The target is CDG1D from Komagataeibacter: MRLTLYTDYSIRTLIYLGQNPGRRVAIQEIAATHRISQNHLVKVVNRLSSNGVILARRGRSGGLELAGAPHQIIIGDIIRLMEADMGKIVSCNPENGQACVLADACRLQGLFAKSVNAFMSVLDRITLHDILHEPKKL

The starting antibody Fv, with its heavy (H:) and light (L:) chains each numbered sequentially, is: VH: QVQLVQSGAEVKKPGASVKVSCKASGYTITSSFMVWVRQAPGQGLEWMGDLYVKKDFAFYSENFKGRVTMTRDTSTSTVYMELSSLRSEDTAVYYCARWFVRASEDEHWGQGTLVTVSS VL: DIQMTQSPSSLSASVGDRVTITCQASQDVSNSLSWYQQKPGKAPKLLIYYADRLEDGVPSRFSGSGSGQDYTLTISSLQPEDFATYYCLQYYYLPLTFGQGTKLEIK

The predicted pose of the binder on its target:
Amino acid sequence: MRLTLYTDYSIRTLIYLGQNPGRRVAIQEIAATHRISQNHLVKVVNRLSSNGVILARRGRSGGLELAGAPHQIIIGDIIRLMEADMGKIVSCNPENGQACVLADACRLQGLFAKSVNAFMSVLDRITLHDILHEPKKL
Amino acid sequence: QVQLVQSGAEVKKPGASVKVSCKASGYTITSSFMVWVRQAPGQGLEWMGDLYVKKDFAFYSENFKGRVTMTRDTSTSTVYMELSSLRSEDTAVYYCARWFVRASEDEHWGQGTLVTVSS
Amino acid sequence: DIQMTQSPSSLSASVGDRVTITCQASQDVSNSLSWYQQKPGKAPKLLIYYADRLEDGVPSRFSGSGSGQDYTLTISSLQPEDFATYYCLQYYYLPLTFGQGTKLEIK
Repeated sequence: MRLTLYTDYSIRTLIYLGQNPGRRVAIQEIAATHRISQNHLVKVVNRLSSNGVILARRGRSGGLELAGAPHQIIIGDIIRLMEADMGKIVSCNPENGQACVLADACRLQGLFAKSVNAFMSVLDRITLHDILHEPKKL
Repeated sequence: QVQLVQSGAEVKKPGASVKVSCKASGYTITSSFMVWVRQAPGQGLEWMGDLYVKKDFAFYSENFKGRVTMTRDTSTSTVYMELSSLRSEDTAVYYCARWFVRASEDEHWGQGTLVTVSS
Repeated sequence: DIQMTQSPSSLSASVGDRVTITCQASQDVSNSLSWYQQKPGKAPKLLIYYADRLEDGVPSRFSGSGSGQDYTLTISSLQPEDFATYYCLQYYYLPLTFGQGTKLEIK
């Protein structure tokens, strides 16, 4: 299983915002610190902001801030958010009338879903608060 | 419209347990966290913990030393808080609340449940 | 645990006055701070979240400001219905902690 760069960028953004309390953080600062494309980071920020994970404020005194409590930012939820929208791979979907090109692979898809769910169950219990403040619980 | 309706007042003896219910209507309870806060008579507010209803997973205040358990029953849209090994200092009004929800949802509180612990 | 210290513990003011209540955190709480109003026998009501954002349906005479460790709730023109106890809450660190409260009495 491979996660997209958008998932990595989103986790880095959230950690950075949590490590820089008491101020609004510019996108350019995060991009420079992590040596990543500002264009990619804008997409991450827009997705996080439109889903209420961060606040993005425009203008001279603008910047980025966490929108909610760090313990209510669940890492598994962030991964699902980024993988569902930004890195989605075209898949077989029989409910939309799309033919399954690999019928035997669709039976294996059930086993892969179980494996993915087991992987995600670990991340569903990890919060941003844990990463920032309680690394011993990781 | 969102409503949180809590169970009625209770009188308990020291060492007993109490289980307070919080029945939600007007929204899907798995879309948010349910928070429990208490207030002793004449005192301020104390956070007890949150339940992440979606995954049935709770964050507890260490001030209760493992005496608190939060659970849910999605079939009845109800969240529960159980406090064990009750002491007189646990006499308080106990509130459930839906808060720290994304911007499209407002904060709502239950009416409170008075729990009196006396010998 | 993060200690939240409110000042003053109580005050009296007249209708029309500008009232200021402060909340000091023992550590930087990254603007993860709310203000609540509570009237006797009622549940708390959220006024301000994330230090300076007004909750929907809250009168615009309420405003919040501050950053880092120091936060302020302001009522620009006090009304009779503003008689209540006010609490700050930090939600950056676990455990979540409230200030001890400020009782506002109308003269």

Every complex here is a computed model, and every binding outcome is a prediction rather than a measurement.

## Trial 1

H:Phe33 in CDR-H1 packs against the target's Gln72 and Ile74. L:Tyr92 in CDR-L3 touches Pro70 and His133 and hydrogen-bonds to the Gly18 backbone. What happens with proline in place of H:Phe33 and lysine in place of L:Tyr92?

Predicted binding is much weaker, and no reliable pose emerges. Losing either aromatic ring could be responsible. The starting design remains the running best.

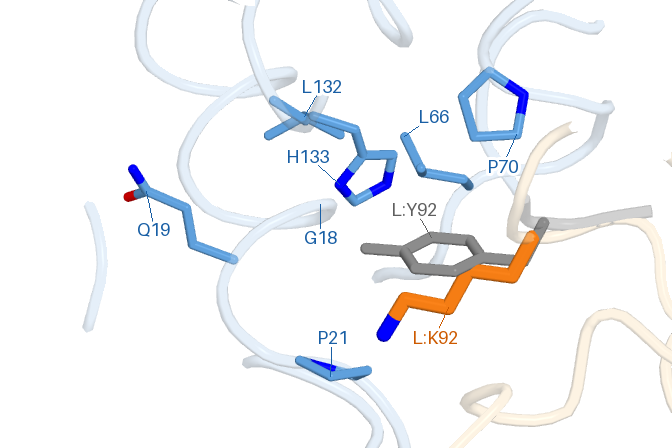
Lysine in place of L:Tyr92, overlaid on the earlier pose near Gly18, Pro70 and His133, with the old side chain gray, the new orange and the target blue. The close-ups each come from a single predicted structure, whose polar contacts are dashed; the text goes by what most predictions agree on, which may be fewer bonds.

## Trial 2

L:Arg53 in CDR-L2 rests on Leu55, close to the like-charged Arg57. How does the design fare with tyrosine in place of L:Arg53 and methionine in place of L:Tyr92?

The pair is predicted to impair binding. L:Tyr53 packs against Leu55 and Arg57 and hydrogen-bonds to Arg57 and Glu65, while L:Met92 keeps only Pro70. Losing Gly18 and His133 may outweigh the relief of charge repulsion.

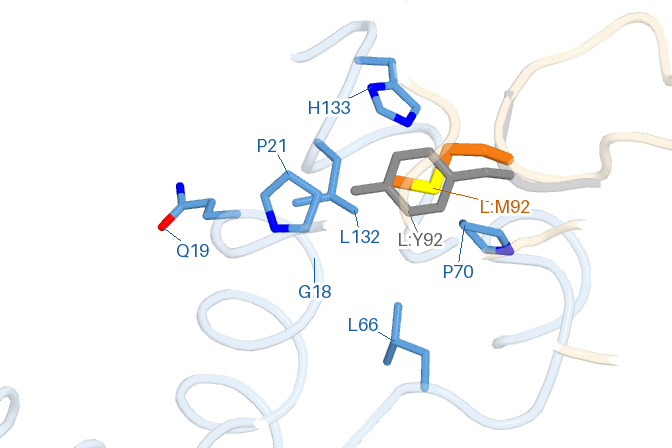
Methionine in place of L:Tyr92, with Gly18, Pro70 and His133.

## Trial 3

L:Leu94 in CDR-L3 lies against His71 and His129, and its backbone hydrogen-bonds to His129. What follows from tyrosine in place of L:Leu94, together with proline in place of H:Phe33?

Predicted affinity is far lower, with no dependable pose. Tyrosine may fit poorly against the histidines, but the proline alone could account for the result.

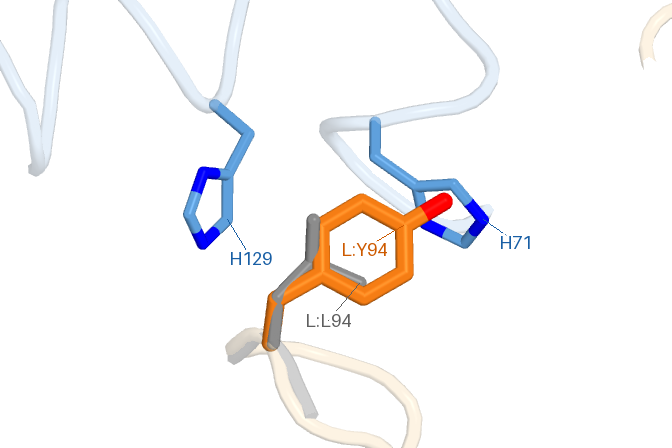
Tyrosine in place of L:Leu94, overlaid on the earlier pose beside His71 and His129.

## Trial 4

L:Tyr50 in CDR-L2 covers the strand residues Leu55, Glu65 and Leu66, hydrogen-bonding to the Leu66 backbone. What do valine in place of L:Tyr50 and threonine in place of H:Phe33 do?

They are predicted to impair binding severely, leaving the complex without a settled pose. Both short, branched side chains probably lack the reach of the rings they replace.

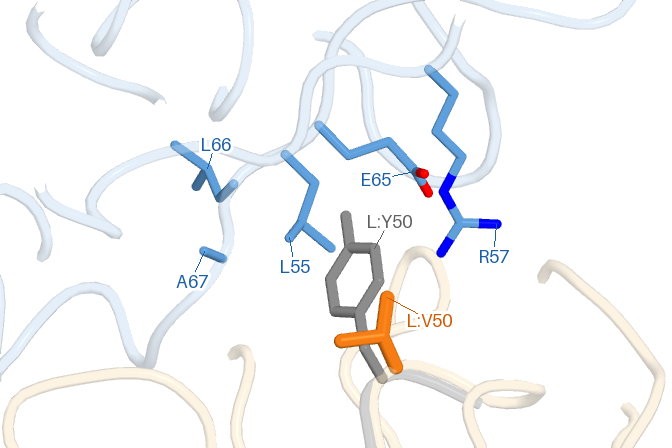
Valine in place of L:Tyr50, overlaid on the earlier pose near Leu55, Glu65 and Leu66.

## Trial 5

H:Lys55 in CDR-H2 forms a salt bridge with the helix residue Asp124 but sits near the positive Arg80. What about phenylalanine in place of H:Lys55, with proline in place of H:Phe33?

Predicted binding is much weaker, and the pose is uncertain. Phenylalanine cannot form the salt bridge, but the proline, shared with earlier severe losses, is the likelier cause.

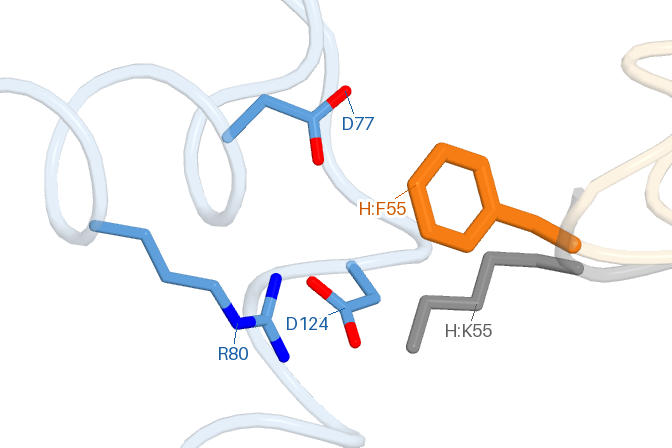
Phenylalanine in place of H:Lys55, overlaid on the earlier pose near Asp77, Arg80 and Asp124.

## Trial 6

L:Tyr91 in CDR-L3 packs on the loop residues Gly68 and Ala69, next to where L:Tyr92 meets Pro70. What is the effect of threonine in place of L:Tyr91 and serine in place of L:Tyr92?

Predicted affinity is lower. L:Thr91 only grazes Ala69 and Pro70, and L:Ser92 merely brushes His129 and His133. Shrinking both neighbors probably leaves this surface poorly covered.

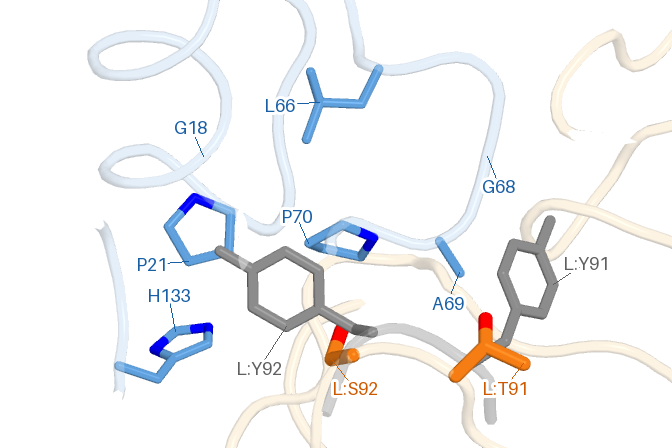
Threonine in place of L:Tyr91 and serine in place of L:Tyr92, with Gly68, Ala69, Pro70 and His133.

## Trial 7

L:Asp28 in CDR-L1 touches Pro21, while L:Leu94 contacts His71 and His129. How do methionine in place of L:Asp28 and histidine in place of L:Leu94 compare with the running best?

Predicted binding is far weaker, and no convincing pose is found. As with tyrosine earlier, a flat, polar ring may suit position 94 less well than leucine, though neither is tested alone.

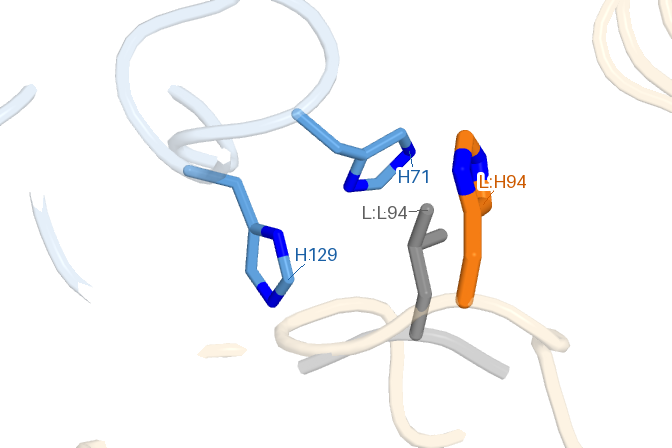
Histidine in place of L:Leu94, with His71 and His129.

## Trial 8

H:Phe100 in CDR-H3 just reaches Gln72, and L:Asn31 in CDR-L1 hydrogen-bonds to Glu65. What comes of tryptophan in place of H:Phe100 and alanine in place of L:Asn31?

Predicted affinity is about the same, and the running best stands. H:Trp100 still only skims Gln72, and L:Ala31 lightly touches Gly22. The lost hydrogen bond seems dispensable, perhaps because water can replace it.

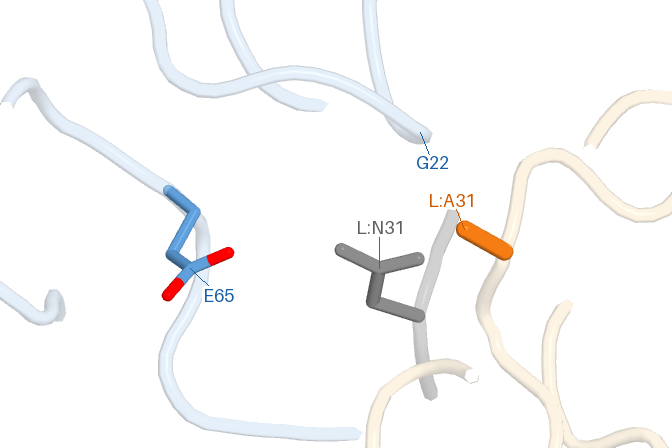
Alanine in place of L:Asn31, with Gly22 and Glu65.

## Trial 9

L:Tyr50 and L:Tyr92 both pack against the target and hydrogen-bond to its backbone. What happens with arginine in place of L:Tyr50 and isoleucine in place of L:Tyr92?

Predicted binding is essentially unchanged, so neither mutation is kept. L:Arg50 forms a salt bridge with Glu65, and L:Ile92 packs against Pro21. These contacts may offset those lost, suggesting that neither tyrosine is indispensable.

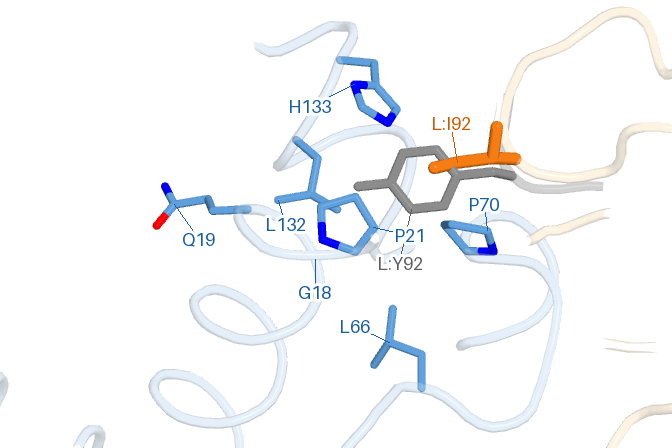
Isoleucine in place of L:Tyr92, with Gly18, Pro21, Pro70 and His133.

## Trial 10

H:Tyr52 in CDR-H2 rests on Ile74 and hydrogen-bonds to Asp77, while L:Tyr50 bonds to the Leu66 backbone. What do phenylalanine in place of H:Tyr52 and methionine in place of L:Tyr50 yield?

Predicted binding is weaker. H:Phe52 keeps Ile74, and L:Met50 spans Leu55, Glu65, Leu66 and Ala67. Packing survives, so the likely cost is the loss of hydrogen bonding, with no salt bridge to compensate.

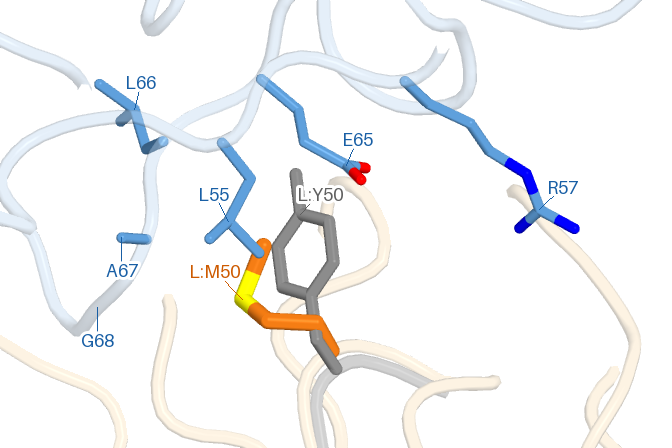
Methionine in place of L:Tyr50, with Leu55, Glu65, Leu66 and Ala67.

## Trial 11

In CDR-H2, H:Phe57 leans on Arg125, and H:Phe59 on His71 and Thr127. How does the design respond to tyrosine in place of H:Phe57 and leucine in place of H:Phe59?

Predicted affinity hardly moves, and the running best stays. H:Tyr57 retains Arg125, while H:Leu59 holds His71 but lets go of Thr127. Both positions seem to tolerate other sizable side chains.

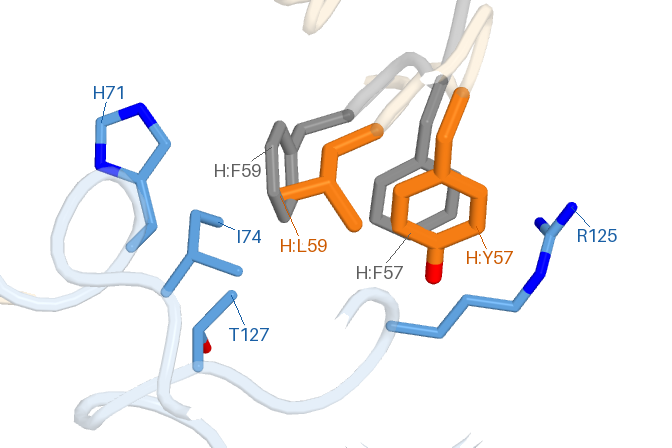
Tyrosine in place of H:Phe57 and leucine in place of H:Phe59, with His71, Arg125 and Thr127.

## Trial 12

H:Phe33 sits against Gln72 and Ile74, and H:Phe57 against Arg125. What results from tyrosine in place of H:Phe33 and serine in place of H:Phe57?

The combination is predicted to impair binding greatly, and no trustworthy pose remains. Position 33 may need phenylalanine's exact shape, with no room for a hydroxyl, although serine's lack of bulk at 57 could also be responsible.

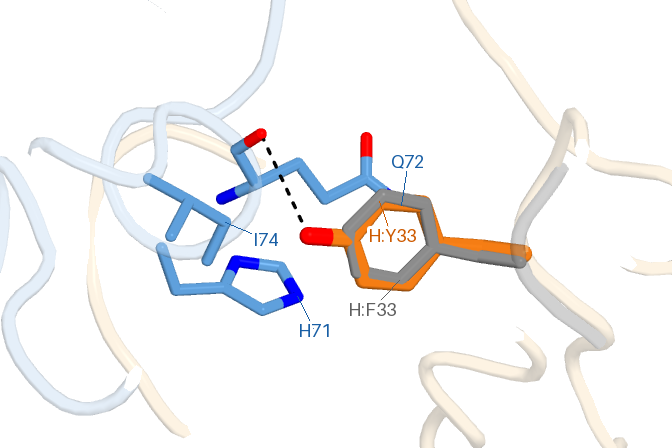
Tyrosine in place of H:Phe33, with His71, Gln72 and Ile74.

## Trial 13

H:Lys55 pairs with Asp124, and L:Tyr91 covers Gly68 and Ala69. What changes with asparagine in place of H:Lys55 and leucine in place of L:Tyr91?

Predicted binding stays level, and neither mutation carries forward. H:Asn55 only brushes Ile74 and Asp124, L:Leu91 keeps Ala69, and L:Tyr50 loses its packing on Leu66. Removing the repulsion from Arg80 may balance the lost salt bridge.

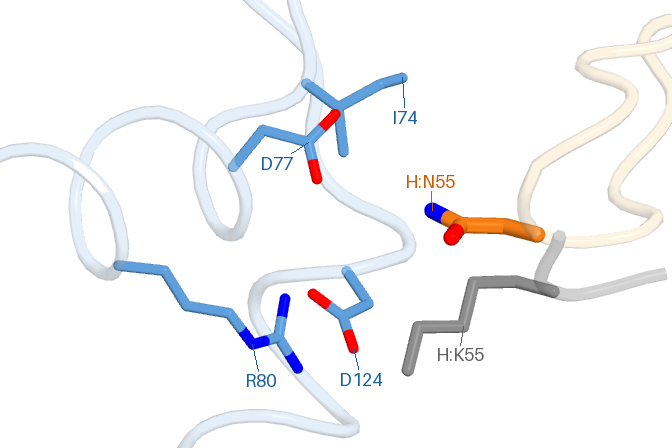
Asparagine in place of H:Lys55, with Ile74, Arg80 and Asp124.

## Trial 14

In CDR-H3, H:Trp99 grazes Gln72, and H:Glu105 makes no lasting target contact. What is the effect of methionine in place of H:Trp99 and aspartate in place of H:Glu105?

Predicted binding is stronger, and this becomes the running best. Neither new residue gains a contact, but H:Phe100 now packs on His71, and the backbones of H:Arg102 and the target's Ala67 form a hydrogen bond. The smaller side chains may let CDR-H3 settle closer, though their contributions cannot be separated.

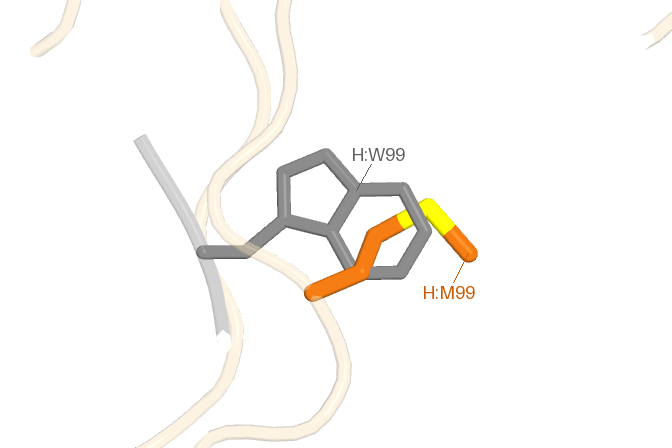
Methionine in place of H:Trp99, with no target residue close enough to be drawn.

## Trial 15

H:Val53 in CDR-H2 has no stable target contact, and H:Met99 lightly touches Gln72. How do proline in place of H:Val53 and arginine in place of H:Met99 fare?

Predicted affinity is lower, so the trial 14 design remains the running best. Neither new residue holds the target, H:Phe100 loses Ala69, His71 and Gln72, and L:Arg53 comes near the like-charged Arg57. A charge at 99 may unsettle CDR-H3, or the proline may distort CDR-H2.

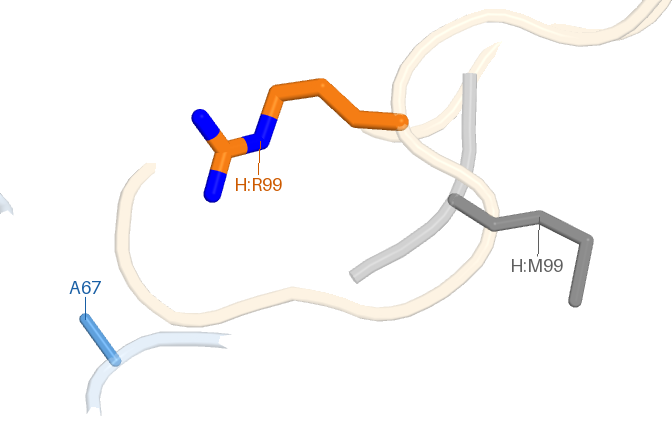
Arginine in place of H:Met99, with Ala67.

## Trial 16

H:Phe57 packs on Arg125, while H:Ser104 in CDR-H3 has no persistent target contact. What happens with methionine in place of H:Phe57 and asparagine in place of H:Ser104?

The pair is predicted to improve binding and joins the running best. H:Met57 reaches Asp124 as well as Arg125, while H:Asn104 stays off the target. L:Tyr50 gains Pro21, and H:Lys54 loses its salt bridge with Asp77. Flexible methionine may follow the helix surface better, but an indirect effect of the asparagine is also possible.

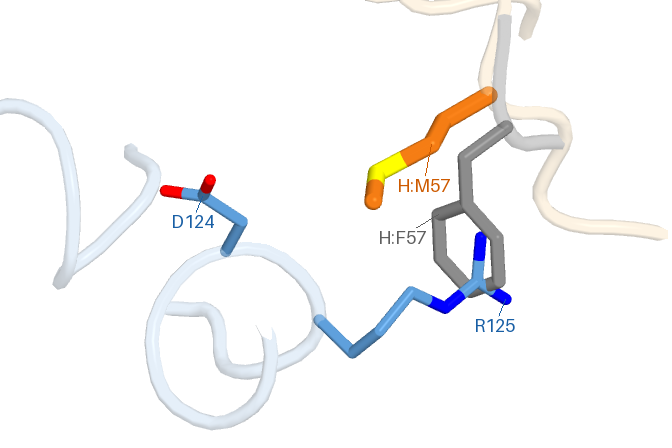
Methionine in place of H:Phe57, with Asp124 and Arg125.

## What the predictions favor

The best design overall carries H:Met57, H:Met99, H:Asn104 and H:Asp105. Its modeled interface is confident, and its predicted binding is much stronger than that of the starting design.

Its sequence is: VH: QVQLVQSGAEVKKPGASVKVSCKASGYTITSSFMVWVRQAPGQGLEWMGDLYVKKDMAFYSENFKGRVTMTRDTSTSTVYMELSSLRSEDTAVYYCARMFVRANDDEHWGQGTLVTVSS VL: DIQMTQSPSSLSASVGDRVTITCQASQDVSNSLSWYQQKPGKAPKLLIYYADRLEDGVPSRFSGSGSGQDYTLTISSLQPEDFATYYCLQYYYLPLTFGQGTKLEIK

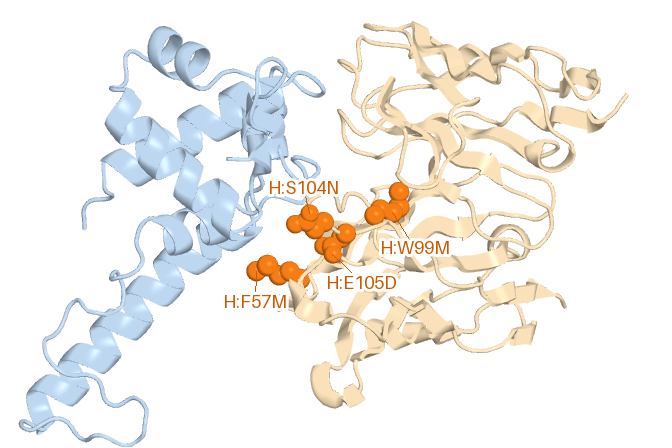
The final complex, with the target pale blue, the binder pale orange and side chains that differ from the start as orange spheres.

The predictions favor nonpolar packing around the target's Ala69–Ile74 loop and His129. H:Phe33 covers Gln72 and Ile74, H:Phe100 lies on Ala69, His71 and Gln72, and L:Leu94 and L:Leu96 meet His71. Polar partners complete this patch: H:Asp50 hydrogen-bonds to His71 and Gln72, and H:Tyr52 to Asp77.

Around it, the models favor a long, flexible side chain at H:57 against Asp124 and Arg125, an uncharged one at H:99, and backbone pairing between H:Arg102 and Ala67. In the final model, L:Tyr50 and L:Tyr92 pack on Pro21, L:Tyr92 and L:Tyr93 on His133, and L:Arg53 forms a salt bridge with Glu65. L:Asn31, H:Lys55 and H:Phe59 appear more forgiving.

The predictions argue against replacing H:Phe33, putting a polar ring at L:94, shrinking L:Tyr91 and L:Tyr92 together, or giving up the hydrogen bonds of H:Tyr52 and L:Tyr50 for packing alone. Because every trial pairs mutations, each preference for a single position remains an inference.